# Side-chain swaps in a minibinder for an MXAN-0049 immunity protein

The target is a bacterial Immunity MXAN-0049 protein domain-containing protein.

Target sequence: MYWLRIACDYPNNYWFEYQHPDISGSAFSQCKSIETYEGHFFTLKSKVSENALLAYDFYYSDGPIFISPRLASLISCHDVFRTDVQLIDATVSVNEDKQQGYKIINLLREVSCIDMEASESQPILSYLPNGPRKFSKIVFKENVIENFSMARCSEYKACIIISNEFKELLSKNNMKGIEFVDPSLLI

Starting binder sequence: SSMTIDELVEEFSPDLLISLLDFFLNRNIKGMRRTLYKFVKKKTDDSEEEIKEKADQLVDLLVDVLNR

Predicted starting complex, target first:
């Protein structure tokens, strides 16, 4: 498995603003399906080369991650993703130019993948001892045998993990906006 | 009504904290500020300028906590 992260060279001015009248962006980090399929807006008002921006496949916002039409098509063609992700229409606007075919990728699956005993973490807020944790050292479990293509880590929901097969699919298609971290190379 | 920085921090949900942590790890300070601006705006009746000031203070506090 691989830790899927935002590309280290992802431009700071490529972050979209998410808006929905009823849904908070944090709803997409809970590994639960979203029942509201419309009204998900992503806007960018910035000095960017539109051609360079639209060459990406993974996009980041102050809400959920959304993906290019070609990546959405690739995922839709593979039944292995049916239980792991939910694709939801994204209405995307770049400097008032509307873009078609973009999808939110909402992760539905949690997998326990962090060795908490070998890892070093503490609560972000000391008065919430059972709340979300900050990790200063992450050690992944050696034997995660769950069958998944894409999931969030149960112990650290900001951590997205993918199968070797999905990593190869993304690499073969030169999908842009991400990097892969091999857990065996982390100490 | 108006709220102090300490009162606002006490209103942070676990899901909000996970989102803010994700922004911090991705070097997205703008996203943190915008998220905290929306949070303060929903929680208070402060002026636009007061909301911006409090969002900036919350960003500084969280960056400090997360760098420890």
């Amino acid at each position: 498995m691989y830790w899927l992260r935002i590309a280290c060279d992802y431009p700071n001015n490529y972050w979209f603003e998410y808006q929905h009248p009823d849904i908070s962006g944090s709803a997409f980090s809970q590994c639960k399906s979203i029942e509201t399929y419309e009204g998900h807006f992503f806007t960018l008002k910035s000095k960017v080369s539109e051609n360079a921006l639209l060459a990406y496949d993974f996009y980041y916002s102050d809400g959920p991650i959304f993906i290019s039409p070609r990546l959405a098509s690739l995922i839709s063609c593979h039944d292995v993703f049916r239980t792991d992700v939910q694709l939801i229409d994204a209405t995307v606007s770049v400097n008032e130019d509307k873009q078609q075919g973009y999808k939110i990728i909402n992760l539905l699956r949690e997998v326990s993948c962090i060795d908490m005993e070998a890892s070093e973490s503490q609560p972000i807020l000391s008065y919430l001892p059972n709340g979300p944790r900050k990790f200063s050292k992450i050690v992944f479990k050696e034997n995660v045998i769950e069958n998944f293509s894409m999931a969030r880590c149960s112990e650290y929901k900001a951590c997205i993990i993918i199968s070797n097969e999905f990593k190869e699919l993304l690499s073969k298609n030169n999908m842009k906006g991400i990097e892969f971290v091999d857990p065996s190379l982390l100490i | 009504s108006s709220m102090t920085i300490d009162e606002l921090v006490e209103e942070f949900s676990p899901d909000l904290l996970i989102s803010l942590l994700d922004f911090f790890l991705n070097r997205n300070i703008k996203g943190m500020r915008r998220t905290l601006y929306k949070f303060v705006k929903k929680k208070t009746d402060d002026s636009e300028e007061e909301i911006k000031e409090k969002a900036d203070q919350l960003v500084d506090l969280l960056v400090d906590v997360l760098n420890r």

Every structure and every effect on binding described here is computed, not measured.

## V9S/F23V/N28Q

The first candidate makes three swaps in the starting design, our initial template. Binder Val9 rests on the target's Leu125 and Tyr127, Phe23 on its Trp15, Ser61 and Asp62, and Asn28 on its Trp15.

The calculation disfavors the trio. It finds no reliable placement for the binder, so contacts cannot explain the result, though losing two hydrophobic side chains may contribute.

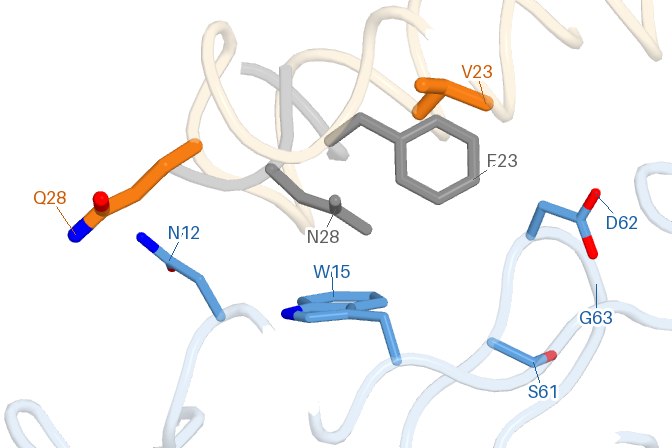
F23V and N28Q overlaid on the template's pose near target Trp15, Ser61 and Asp62, with old side chains gray, new ones orange and target residues blue. Dashes in these pictures mark polar contacts in a single prediction; only those that persist from model to model count as bonds in the text.

## N28V/R34E/K38Q

Binder Asn28 lies against target Trp15. Arg34 forms salt bridges with target Glu17 and Asp62, while Lys38 pairs with Asp62 and hydrogen-bonds to the backbone of target Tyr18.

This candidate is predicted to bind worse, and how it docks is uncertain. A glutamate facing two acidic residues could be repelled, but the three effects cannot be separated.

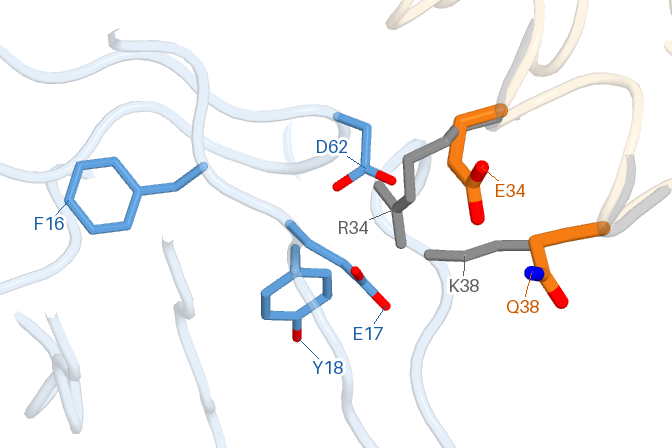
R34E and K38Q overlaid on the template's pose beside target Glu17, Tyr18 and Asp62.

## L66H

Leu66, in the binder's fourth helix, nestles against target Ile124 and Lys134. With histidine there, the design is less likely to bind, by the model. No dependable complex emerges, but a polar ring is plausibly a poorer partner than leucine for the greasy Ile124.

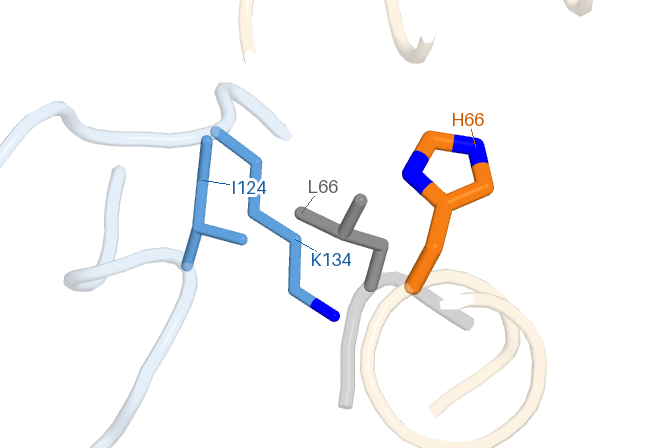
L66H beside target Ile124 and Lys134.

## R68N

The binder's last residue, Arg68, hydrogen-bonds through its backbone to target Lys134. Swapping in asparagine leaves predicted binding about the same. Asn68 only grazes target Gln122 and Lys134, suggesting that this tail contributes little. The template stays.

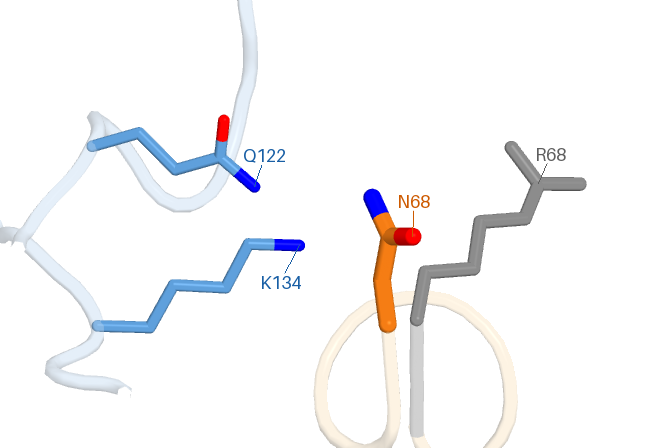
R68N near target Gln122 and Lys134.

## E10K/L21Q/R68N

Here the tail swap joins two others. Glu10, in the binder's first helix, brushes target Tyr127, and Leu21, in its second, sits against target Ile124 and Tyr156.

The combination is predicted to bind far better and becomes the template. Gln21 stays against Tyr156 and adds hydrogen bonds to the backbone of target Lys157 and Ala158, while Lys10 and Asn68 make only glancing contact. The binder shifts, bringing its Ile18 onto target Ser29 and Ala158 and taking its Val9 off Tyr127.

Glutamine's amide can satisfy backbone groups that leucine cannot, which makes L21Q the likeliest contributor, although this candidate does not isolate it.

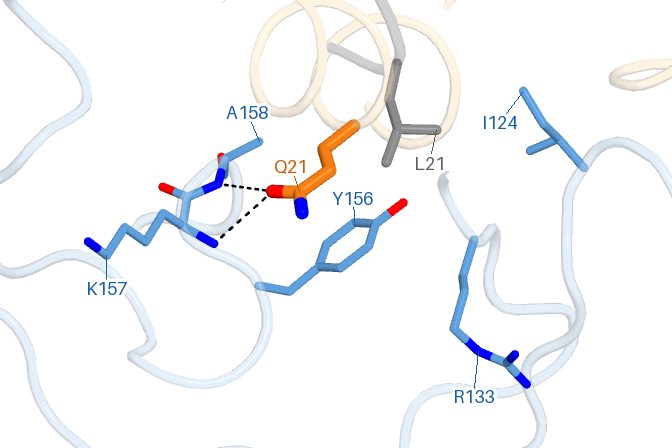
L21Q among target Ile124, Tyr156, Lys157 and Ala158.

## L61A

Leu61, in the binder's fourth helix, leans on target Leu125. The calculation neither favors nor disfavors trimming it to alanine, so the template keeps leucine. Ala61 has no lasting target contact, but the binder resettles with Val9 and Lys10 on target Tyr127, perhaps offsetting the loss.

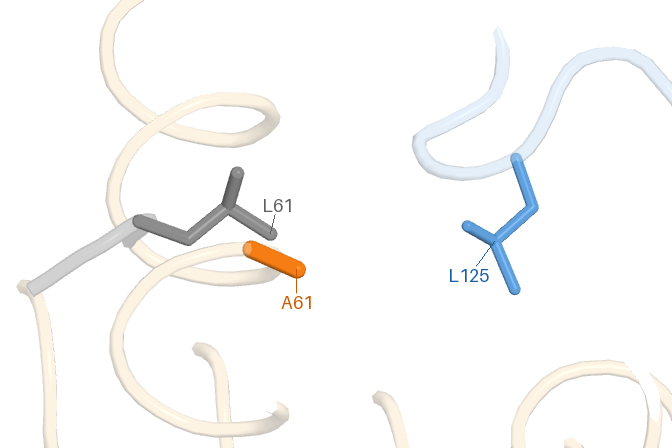
L61A next to target Leu125.

## S1G/I18Y/F24M

Binder Ser1 has no stable partner on the target. In the second helix, Ile18 meets target Ser29, Lys157 and Ala158, and Phe24 meets target Ile124 and Lys134.

By the model, this candidate is far less likely to bind. Tyr18 lies against target Pro132 and Lys157, Gly1 and Met24 hold no steady contact, and binder Gln21 loses its hydrogen bonds to Lys157 and Ala158 as the pose moves. The bulky tyrosine may displace the helix, or the loss of Phe24's ring may be responsible.

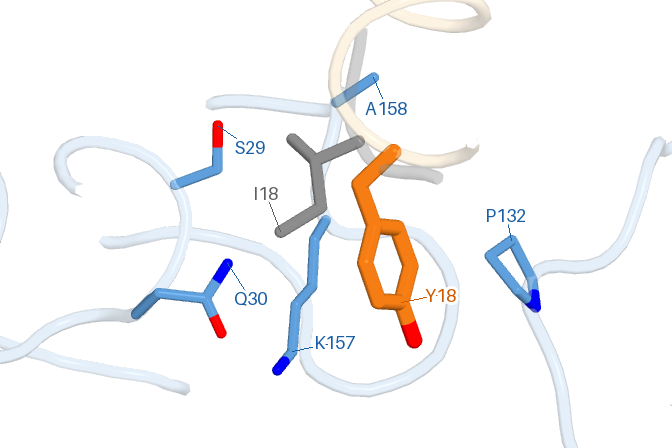
I18Y among target Ser29, Pro132, Lys157 and Ala158.

## L17V

Leu17, in the binder's second helix, presses on target Pro132. Valine is predicted to bind about as well and is not carried forward. It hardly reaches Pro132, but new contacts elsewhere, including binder Ile5 on target Leu125, may compensate.

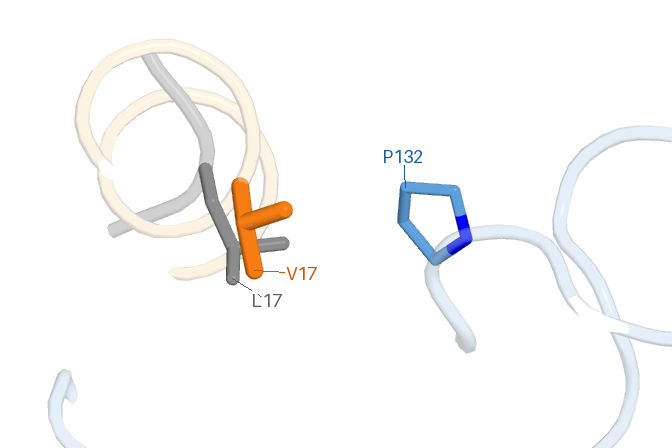
L17V beside target Pro132.

## L62I

Leu62, in the binder's fourth helix, just skims target Ile124. The swap to isoleucine is favored by the calculation and enters the template.

Ile62 makes no persistent target contact, so the benefit is probably indirect. Branching nearer the backbone may alter how the binder's helices fit together. The pose does shift, restoring binder Val9's packing and backbone hydrogen bond with target Tyr127.

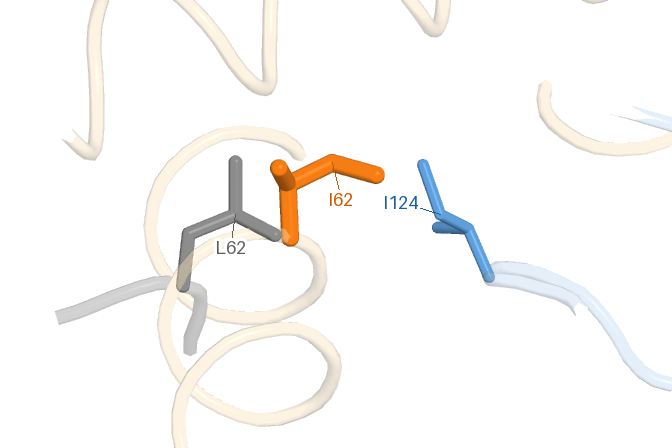
L62I near target Ile124.

## F23Q

Phe23, in the binder's second helix, now rests against target Asp62. With glutamine in its place, the design is predicted to bind better and becomes the template.

Gln23 still touches Asp62. Elsewhere, binder Phe12 meets target Leu125, Ser19 meets target Ser26, and Arg27 hydrogen-bonds to the backbone of target Ala7, though some other contacts lapse. A polar amide is probably a more comfortable neighbor for a carboxylate than a hydrophobic ring is.

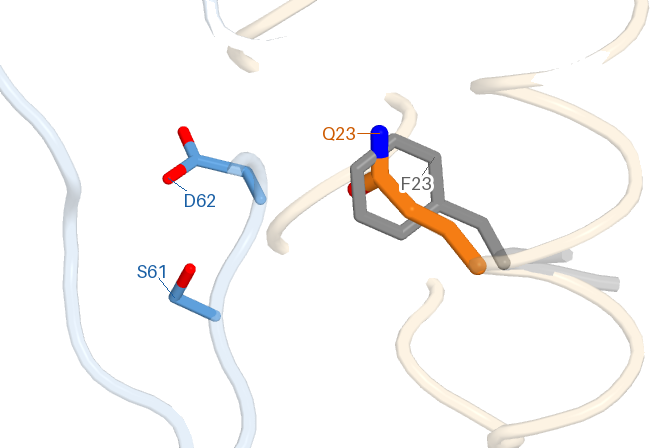
F23Q beside target Ser61 and Asp62.

## Q21S

In this template, binder Gln21 fits against target Ile124 and Tyr156 and hydrogen-bonds to the backbone of target Arg133. The calculation strongly disfavors serine here.

Ser21 retains only a faint touch on Ile124, and binder Leu25 comes off Tyr156. Polarity alone appears insufficient: the side chain probably needs glutamine's length to pack and reach the target backbone at once.

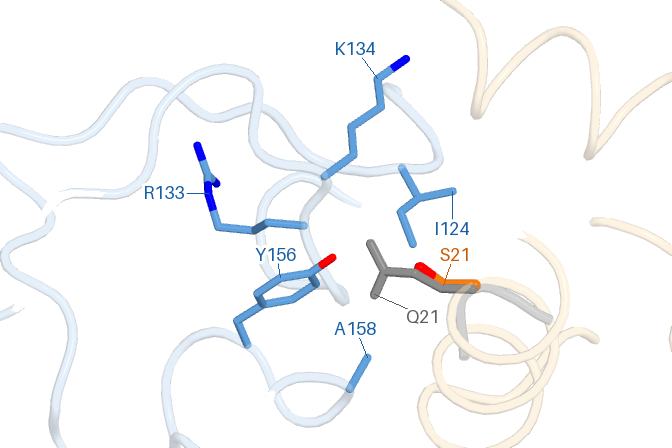
Q21S among target Ile124, Arg133 and Tyr156.

## K38M

Lys38, in the binder's third helix, donates a hydrogen bond to the backbone of target Tyr18. The methionine candidate is about as likely to bind, by the model, and lysine stays. Met38 lets go of the target, but binder Arg34 picks up a bond to the same residue's backbone, possibly covering for it.

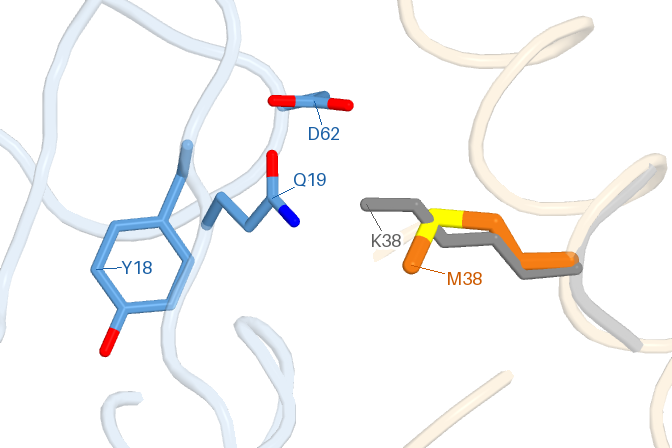
K38M near target Tyr18, Gln19 and Asp62.

## R34N

Arg34, also in the binder's third helix, lies along target Glu17 and forms a salt bridge with target Asp62. Asparagine makes little difference to predicted binding, leaving the template unchanged. Asn34 hydrogen-bonds to Asp62, so a neutral polar contact seems able to replace the charged one.

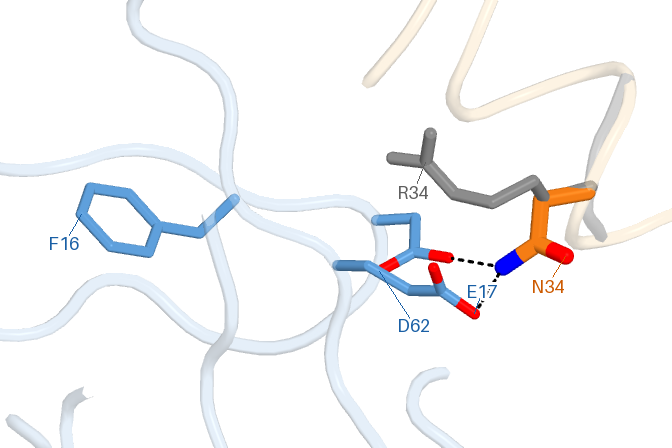
R34N beside target Glu17 and Asp62.

## R34P

Proline now replaces the same arginine, the partner of target Glu17 and Asp62. The candidate is predicted to bind worse. Pro34 keeps the Glu17 contact but offers Asp62 nothing. Lacking a backbone NH, it may also strain the helix.

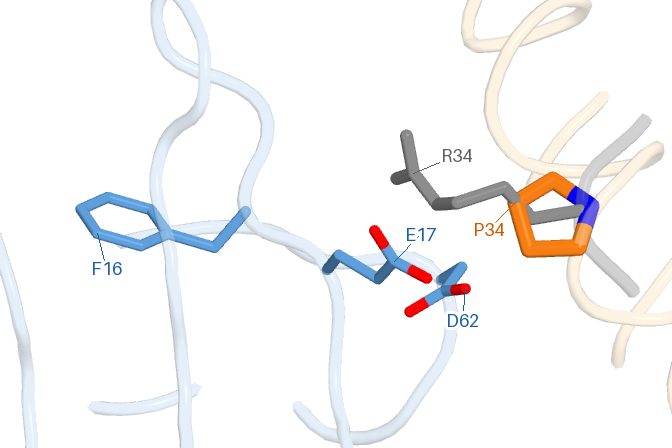
R34P beside target Glu17 and Asp62.

## I18K

Binder Ile18 is tucked among target Ser29, Pro132 and Lys157. Lysine here makes the design far less likely to bind, by the model.

Lys18 holds on to Pro132 alone, and the binder's neighboring Asp15 and Ser19 lose their packing on target Gln30 and Ser26. A positive charge near Lys157 is probably unwelcome. Together with the tyrosine-containing candidate, this suggests a site suited to a compact hydrophobic side chain.

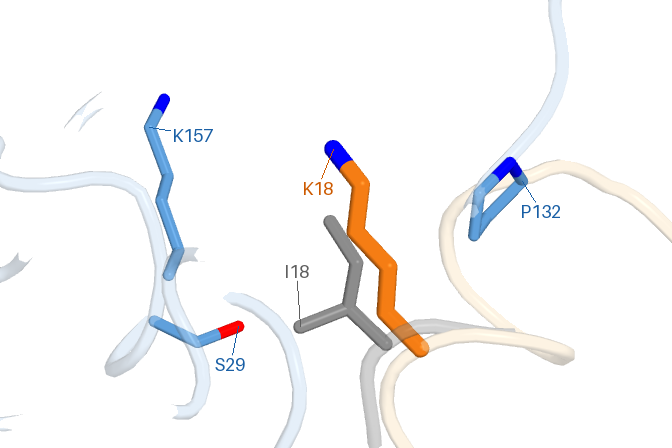
I18K among target Ser29, Pro132 and Lys157.

## What this target wants from a binder

The best design of the series carries E10K/L21Q/F23Q/L62I/R68N. It is predicted to bind far better than the start, with a confidently modelled interface.

Final binder sequence: SSMTIDELVKEFSPDLLISLQDQFLNRNIKGMRRTLYKFVKKKTDDSEEEIKEKADQLVDLIVDVLNN

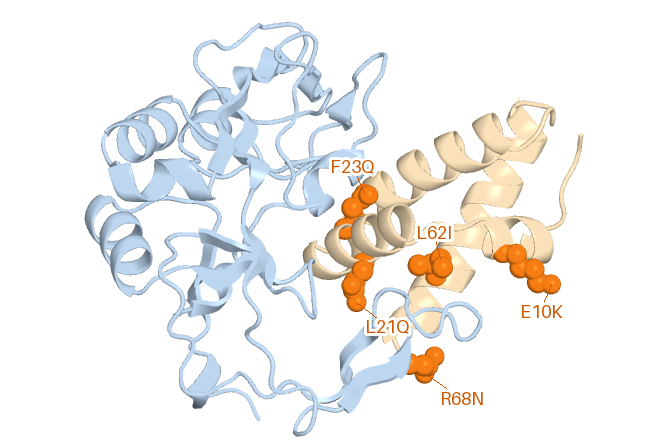
The final complex, with the target pale blue, the binder pale orange and side chains that differ from the start as orange spheres.

The binder's second helix carries much of the interface. There the predictions favor a compact hydrophobe such as isoleucine at 18, a long polar glutamine at 21 that both packs and bonds to the target backbone, and glutamine over phenylalanine at 23, beside target Asp62.

Around these, binder Val9, Phe12, Leu17, Val65 and Leu66 cover the target's hydrophobic patch of Ile124, Leu125, Tyr127 and Pro132. The predictions also prefer isoleucine at 62, apparently indirectly, and accept either arginine or asparagine at 34 as a partner for Asp62. Binder positions 17, 38, 61 and 68 tolerate the single swaps tried.

The calculations argue against lysine and possibly a large ring at 18, a short serine at 21, proline and possibly an acid at 34, and histidine at 66.